Q: The target is the DNA polymerase beta domain protein region from Rhodothermus marinus.

Target sequence: MSRLQRRVEIIQQLHRLLPELQEKFGVERLALYGSFARDQASEASDVDLIVHLNRPLGLDFIRLIDFLEAHLGRPVDLATYETLQRNLQQPHTARIAQRILRSLQYVSASQGH

Starting binder sequence: SRRRFLRRAFRFLRELIERLAEEGIKRAAEPFRGQASALEDELEAAEDEEELDRIEERIESIVQYIEALLAA

Predicted starting complex, target first:
């Protein structure tokens, strides 16, 4: 699968995955950021995602990344919303974290039907 | 691959260790930094799946323990 996806296609794919993400991994909310969120991705771009989890996942966090990469057909950079909030409080990462926070494009907060 | 998964798991573990330090549980974080470094050395030297299994089990135990501390 080498066709470059657009923002709307990535969001539609993520929306279709939300029920399984919630059931298997406790994903409450999911947001896109970075080049895909700006609809400026290239063939080299990772899919940048922020996730809200209802519980700690332990190493299942890595399995969640693998699941997303398999379904999206490209590398995924996944961070939790808790990590984003922590980075806002750190002098070295606060500016970057603020930029990410302002750019979040949420997939539906509730399960789509 | 198994080694790619474990490298990602170490990155995740180190993020949790730094979170402990930031939340004022600094003394608890120092021993985990040492343990993480030793386990990464073991990963680099590992030659078979049983060694990788033991490394994964130890990472998971540390991750679960730190997550419990952060949740308290």
């Amino acid at each position: 699968m080498s066709r470059l996806q657009r923002r709307v296609e990535i969001i539609q794919q993520l929306h279709r995955l939300l029920p399984e993400l919630q059931e298997k991994f406790g994903v409450e909310r999911l947001a896109l950021y970075g080049s895909f969120a700006r609809d400026q991705a290239s063939e080299a771009s990772d899919v940048d995602l922020i996730v809200h989890l209802n519980r700690p996942l332990g190493l299942d966090f890595i399995r969640l990344i693998d699941f997303l990469e398999a379904h999206l057909g490209r590398p995924v950079d996944l961070a939790t919303y808790e990590t984003l909030q922590r980075n806002l409080q750190q002098p070295h990462t606060a500016r970057i974290a603020q930029r990410i926070l302002r750019s979040l494009q949420y997939v539906s907060a509730s399960q789509g039907h | 691959s198994r080694r790619r998964f474990l490298r990602r798991a170490f990155r995740f573990l180190r993020e949790l260790i730094e979170r402990l330090a930031e939340e004022g549980i600094k003394r608890a974080a120092e021993p985990f930094r040492g343990q993480a470094s030793a386990l990464e050395d073991e990963l680099e030297a590992a030659e078979d799946e049983e060694e990788l299994d033991r490394i994964e089990e130890r990472i998971e135990s540390i991750v679960q323990y730190i997550e419990a501390l952060l949740a308290a």

All structures and binding effects discussed here are computed predictions, not measurements.

What does E22N/E60N do to the starting binder?

A: The modelled interface improves, and this variant becomes the reference. In the binder's third helix, N60 keeps the glutamate's packing against target L59 and adds a hydrogen bond to that residue's backbone. Position 22, in the first helix, only grazes target Q90 either way. Elsewhere, the backbone of binder L70 gains a hydrogen bond to target R86, binder R19 is no longer close to that arginine, and binder R8 loses its salt bridge to target E69. The bond from N60 may help, but neither mutation is tested alone.

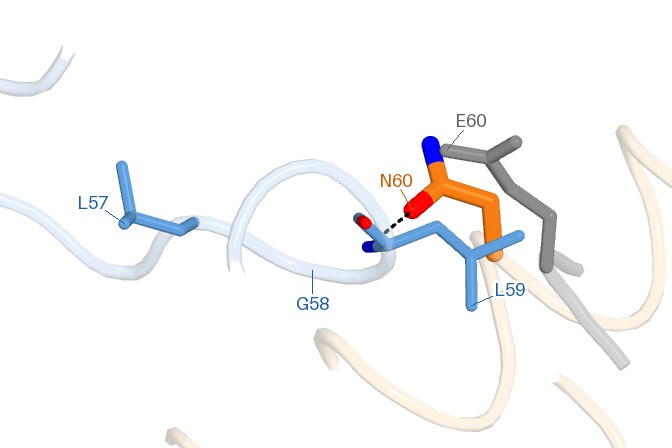
Binder mutation E60N beside target L57, G58 and L59, with the old side chain in gray, the new one in orange and target residues in blue. Only one of the repeated predictions is pictured each time, with dashes for its possible hydrogen bonds; the description keeps to bonds found in a majority of the models.

Q: What about Q64F, in the third helix?

A: It improves the modelled interface and is carried forward. The glutamine only brushed target L57 and G58, whereas the phenylalanine packs against P56, L57 and G58. Glycine leaves this loop's backbone exposed, which probably suits a flat ring.

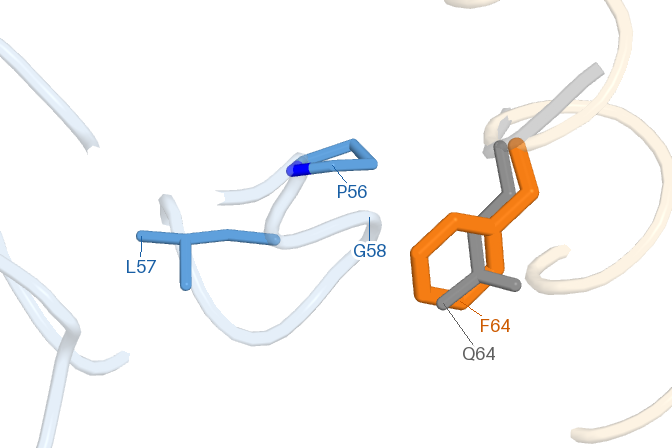
Binder mutation Q64F with target P56, L57 and G58.

Q: How does E56K/F64Q fare?

A: The modelled interface deteriorates sharply, and no reliable pose emerges. The variant gives up the ring on the target loop and puts a positive charge where binder E56 formed a salt bridge with target R63. Since an earlier design docked with Q64, repulsion between the lysine and that arginine is a likely contributor.

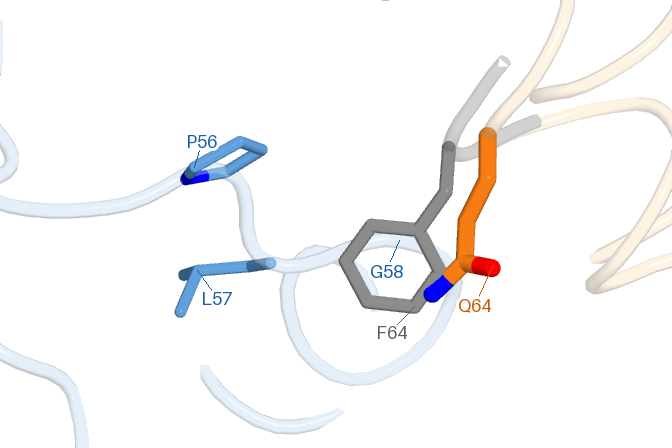
Binder mutation F64Q with target P56, L57 and G58.

Q: And F64Y?

A: The modelled interface is essentially unchanged, so the reference keeps F64. Tyrosine covers the same target residues, P56 through G58, and adds a hydrogen bond to the backbone of L57. That brings no evident benefit, suggesting that the shared ring is what counts.

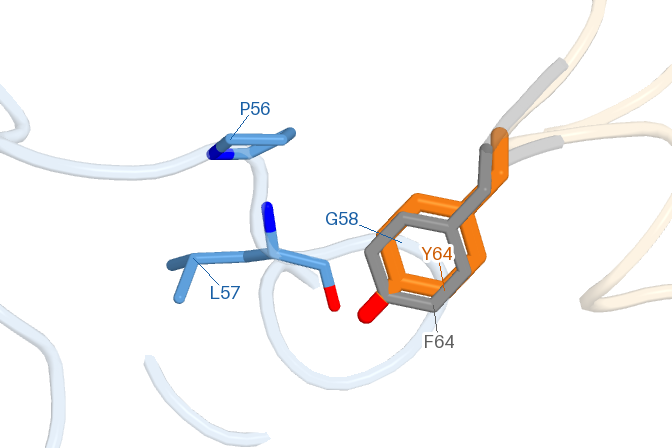
Binder mutation F64Y with target P56, L57 and G58.

Q: What happens with F5L, in the first helix?

A: There is a large deterioration in the modelled interface. Binder F5 lay against target I62 and R63, but leucine reaches only I62. Although still hydrophobic, it apparently lacks the breadth to span both residues of this target helix.

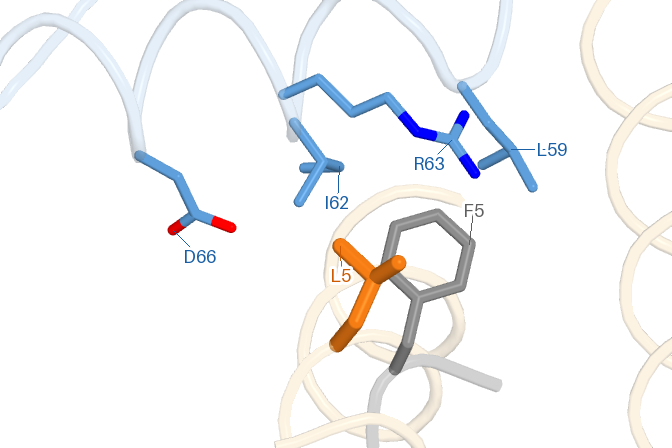
Binder mutation F5L with target L59, I62, R63 and D66.

Q: Suppose F64Y is paired with E23D.

A: The modelled interface holds level, and the reference stands. Binder D23 retains the packing and salt bridge that E23 had with target R86, so a shorter acid seems adequate. Binder Y64 again covers the target loop, this time without the hydrogen bond.

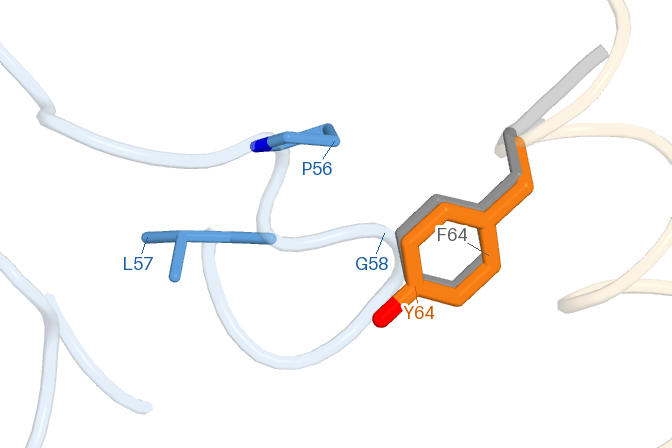
Binder mutation F64Y, from the E23D/F64Y variant, with target P56, L57 and G58.

Q: What comes of N60L/F64G?

A: The modelled interface deteriorates severely, leaving no dependable pose. A leucine side chain cannot reproduce binder N60's hydrogen bond to the backbone of target L59. Glycine removes the ring that lay on target P56 through G58 and may also loosen the binder's helix. Either mutation could be responsible, or both.

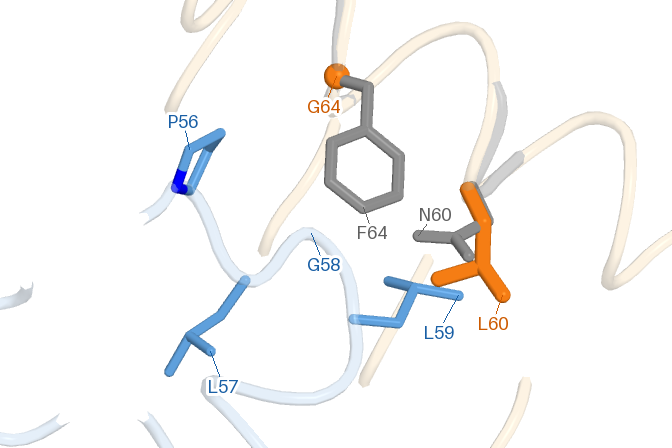
Binder mutations N60L and F64G, laid onto the earlier design's pose, with target P56, L57, G58 and L59.

Q: Does E67D, further along the third helix, matter?

A: It makes no appreciable difference to the modelled interface and is not kept. In this reference, binder E67 only skims target P56 through G58, and aspartate makes no consistent contact. Little packing is at stake, and the negative charge is preserved.

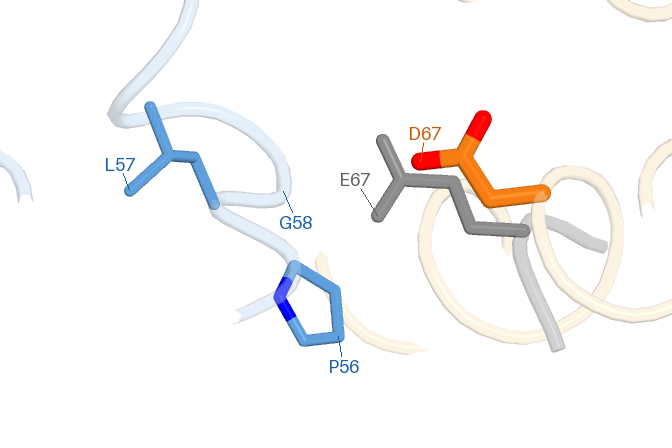
Binder mutation E67D with target P56, L57 and G58.

Q: What does the charge reversal R19E do?

A: With it the modelled interface improves, giving a new reference. This first-helix position trades a hydrogen bond to target T83 for a salt bridge with target R86. Binder E23 loses its own bridge to R86, and binder L70 now packs against that arginine instead of hydrogen bonding to it. An acid plausibly suits this positive neighbourhood better than another arginine.

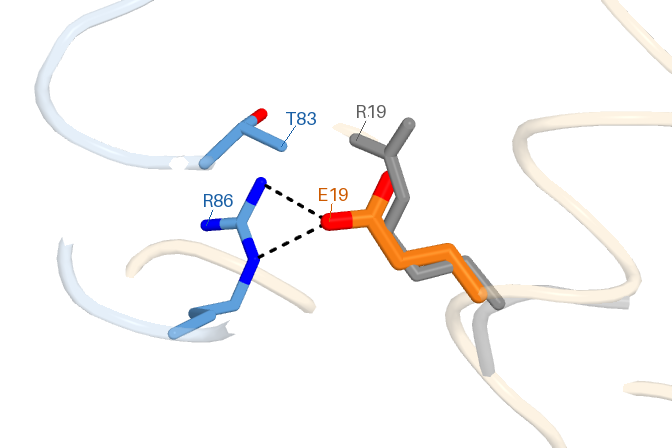
Binder mutation R19E with target T83 and R86.

Q: How about F5Y/A71V?

A: The modelled interface deteriorates. Binder F5 contacts target L59, I62 and R63 in the current reference, while tyrosine keeps only I62 and R63. Binder R8 also stops packing against I62. Position 71, at the end of the third helix, hardly meets target E82 with either side chain. A poorer fit at position 5 is the likelier cause, though the valine cannot be excluded.

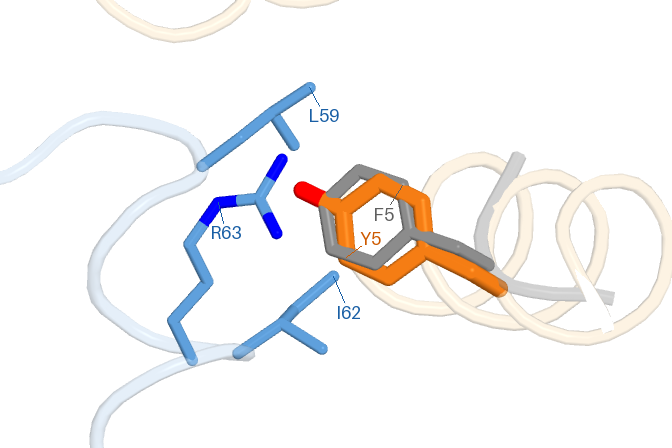
Binder mutation F5Y with target L59, I62 and R63.

Q: What is the result of E23W/I59D/E67N?

A: The modelled interface deteriorates greatly, and the pose shifts. Binder W23 rests on target R86 and Q90 but loses the glutamate's hydrogen bond to Q90. Binder N67 loses the hydrogen bond that E67 makes to the backbone of target G58 in this reference. Binder D59, in the third helix, still touches target L59, now pressing a charge against a hydrophobic side chain. That looks costly, but the three effects cannot be separated.

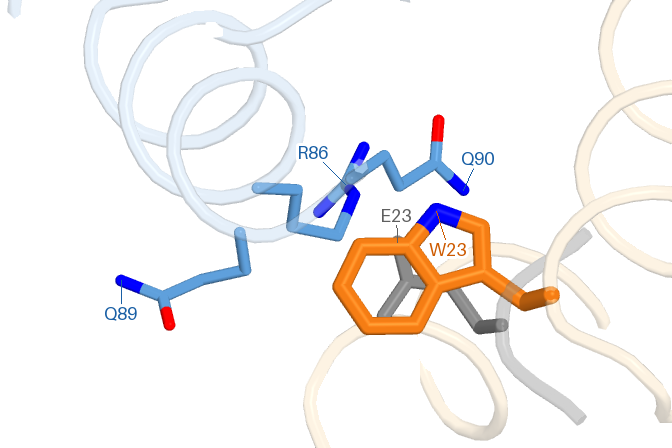
Binder mutation E23W with target R86, Q89 and Q90.

Q: And E19D/E23Q/V63I?

A: Overall the modelled interface stays about the same, so none is adopted. Binder D19 loses the salt bridge to target R86, and Q23 loses the hydrogen bond to target Q90. In the third helix, binder I63 extends its packing from target G58 to L59. Binder E56 also gains contact with that leucine, while binder A9 and I59 lose it, and binder R8 exchanges packing on target I62 for a salt bridge with E69. Gains and losses may cancel.

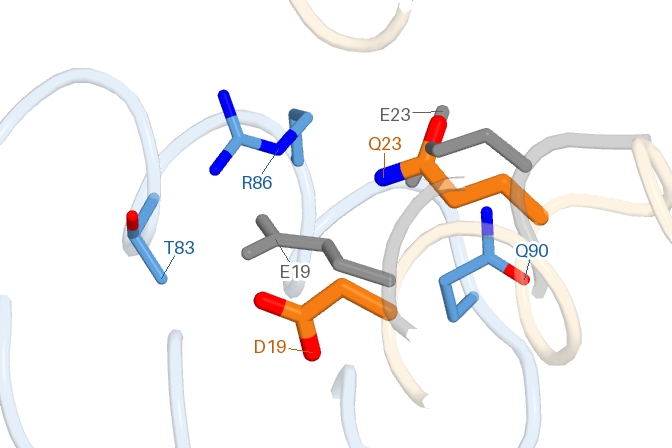
Binder mutations E23Q and E19D with target T83, R86 and Q90.

Q: What follows from E15F/I59L?

A: The modelled interface improves, and both mutations join the reference. In the first helix, binder E15 had no stable contact, and F15 just reaches target T83. Binder L59 packs against target L59 as the isoleucine did, and binder V63 now touches it too. A closer fit around the target leucine could explain the gain, but neither mutation can claim it alone.

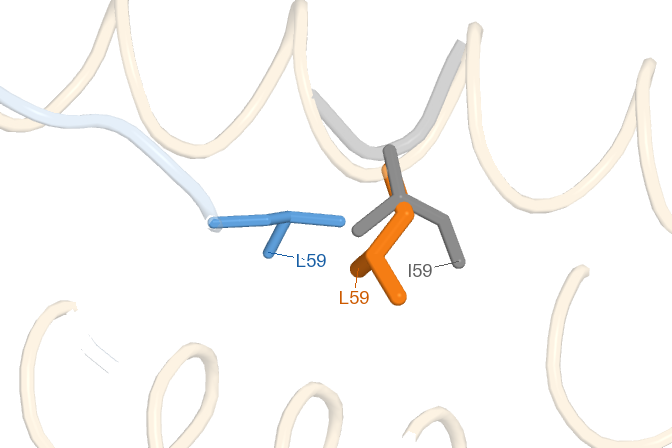
Binder mutation I59L with target L59.

Q: What does F12V do in the first helix?

A: It makes the modelled interface deteriorate. Binder F12 spans target F61 and I62, whereas valine touches only I62. Binder L59 also loses contact with target L59, although binder E67 picks up target P56. The smaller side chain probably leaves this hydrophobic patch underfilled.

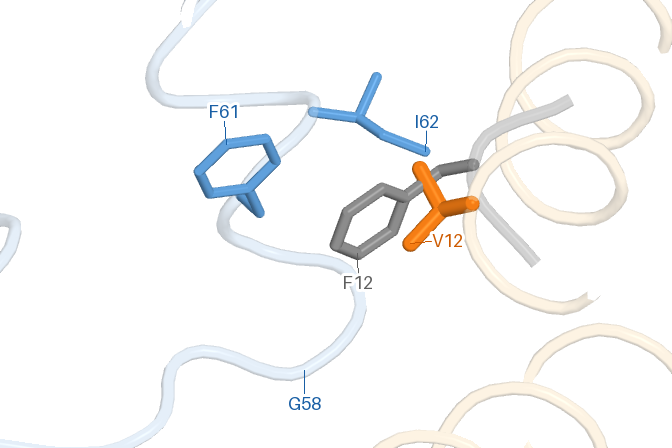
Binder mutation F12V with target G58, F61 and I62.

Q: What about E67Q?

A: The modelled interface deteriorates. Glutamine preserves the hydrogen bond to the backbone of target G58 and adds packing on P56, while binder F64 loses contact with target L57. Those small shifts do not clearly explain the result. Since aspartate was tolerated earlier, the missing negative charge may matter.

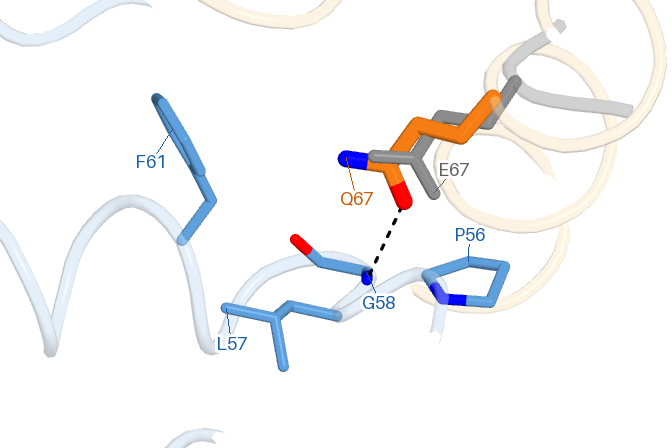
Binder mutation E67Q with target P56, L57, G58 and F61.

Q: How does E23D behave on its own?

A: The modelled interface is much as before, and E23 stays. The glutamate packs against target R86 and hydrogen bonds to Q90, while aspartate scarcely reaches either. With binder E19 supplying the salt bridge to R86, these contacts appear dispensable.

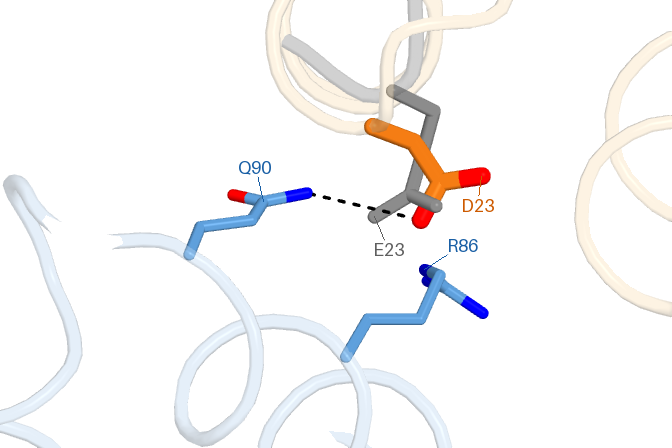
Binder mutation E23D with target R86 and Q90.

Q: And E67K?

A: Here the modelled interface deteriorates steeply. Lysine loses the hydrogen bond to the backbone of target G58 and brings a positive charge near target R86. Binder V63 loses contact with target L59, though binder E23 regains a salt bridge with R86. A preference for negative charge would fit the single mutations at 67: aspartate is tolerated, glutamine costs something and lysine costs much more.

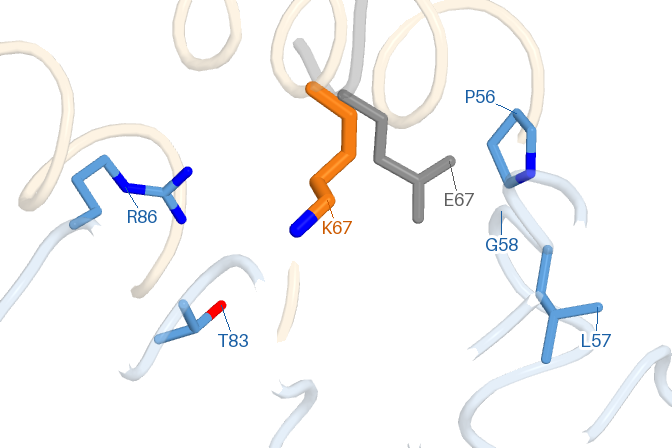
Binder mutation E67K with target P56, L57, G58, T83 and R86.

Q: What does F15Y/E56S/L59I give?

A: A large deterioration of the modelled interface. Binder S56 loses the salt bridge to target R63 and only grazes target L59. Binder I59 still packs on that leucine, but binder V63 no longer does. Binder Y15, like the phenylalanine, makes faint contact with target T83. The lost bridge is a plausible cause, consistent with the variant containing E56K, but the other two mutations may contribute.

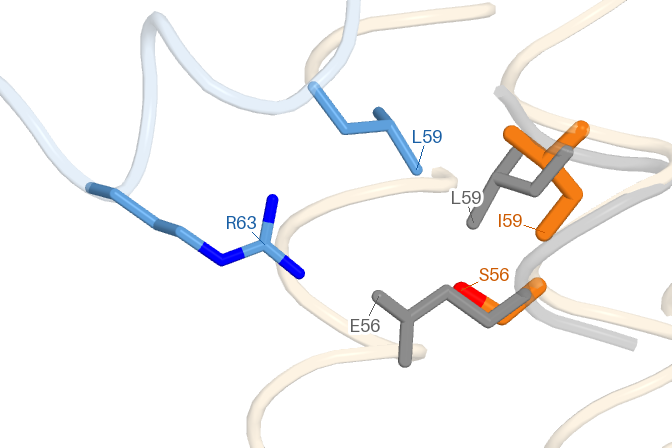
Binder mutations E56S and L59I with target L59 and R63.

Q: What happens with A9G/E23S/V63I?

A: The modelled interface improves, and all three are kept. In the first helix, binder G9 gives up alanine's packing on target L59, only skirting it and I62. Binder S23 lets go of target R86 and retains just a light touch on Q90. Binder I63 covers target G58 and L59, as valine did, and binder E67 gains packing on target P56. Less bulk at 9 and more at 63 might seat the helices better, but the contacts do not establish why the combination helps.

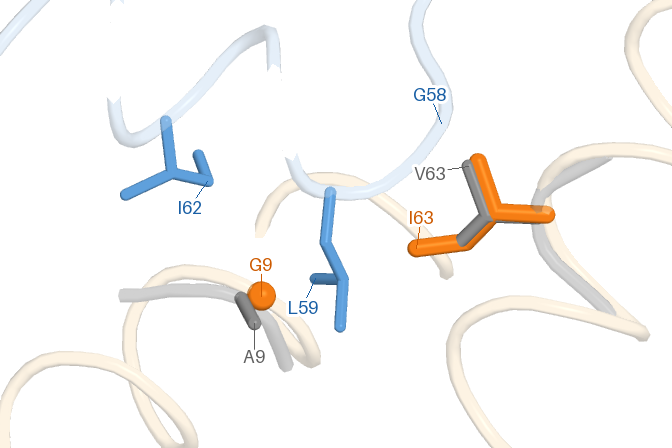
Binder mutations V63I and A9G with target G58, L59 and I62.

Q: Which design is best overall?

A: That last variant, which carries A9G/E15F/R19E/E22N/E23S/I59L/E60N/V63I/Q64F relative to the start. Its modelled interface is greatly improved and is predicted with confidence.

Final binder sequence: SRRRFLRRGFRFLRFLIEELANSGIKRAAEPFRGQASALEDELEAAEDEEELDRIEERLNSIIFYIEALLAA

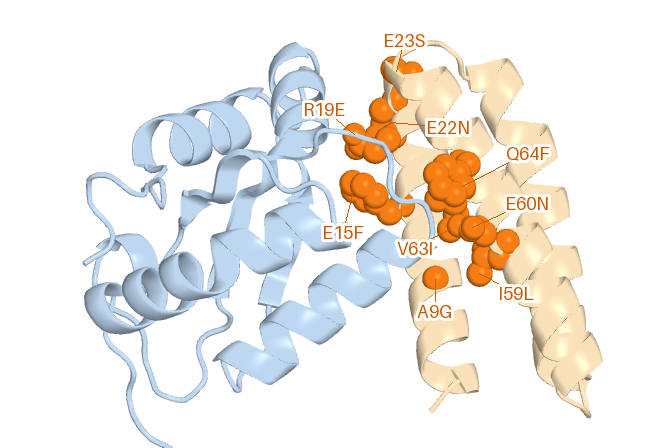
The whole final complex, with the target in pale blue, the binder in pale orange and side chains that differ from the start as orange spheres.

Q: What does this target want from a binder?

A: The predictions favor hydrophobic coverage of the target helix bearing L59, F61, I62 and R63. Phenylalanines at binder positions 5 and 12 provide it, with binder L59 and I63 packing on target L59. On the target's P56 to G58 loop, they favor an aromatic ring at binder 64, either phenylalanine or tyrosine. Binder N60 and E67 add hydrogen bonds to the backbone of target L59 and G58.

Charges should complement the target: binder E56 faces R63, binder E19 faces R86, and binder R8 pairs with D66 and E69, though position 8 is never varied. Binder F15 and L70 round out the packing, on target T83 and R86 respectively, while binder position 23 tolerates shorter side chains.

The predictions argue against shrinking the rings at binder 5 or 12 and against removing or reversing the charge at 67. With less certainty, because the evidence comes from combined mutations, they also disfavor losing the acid at 56, placing a charge at 59, and removing the amide at 60 together with the ring at 64.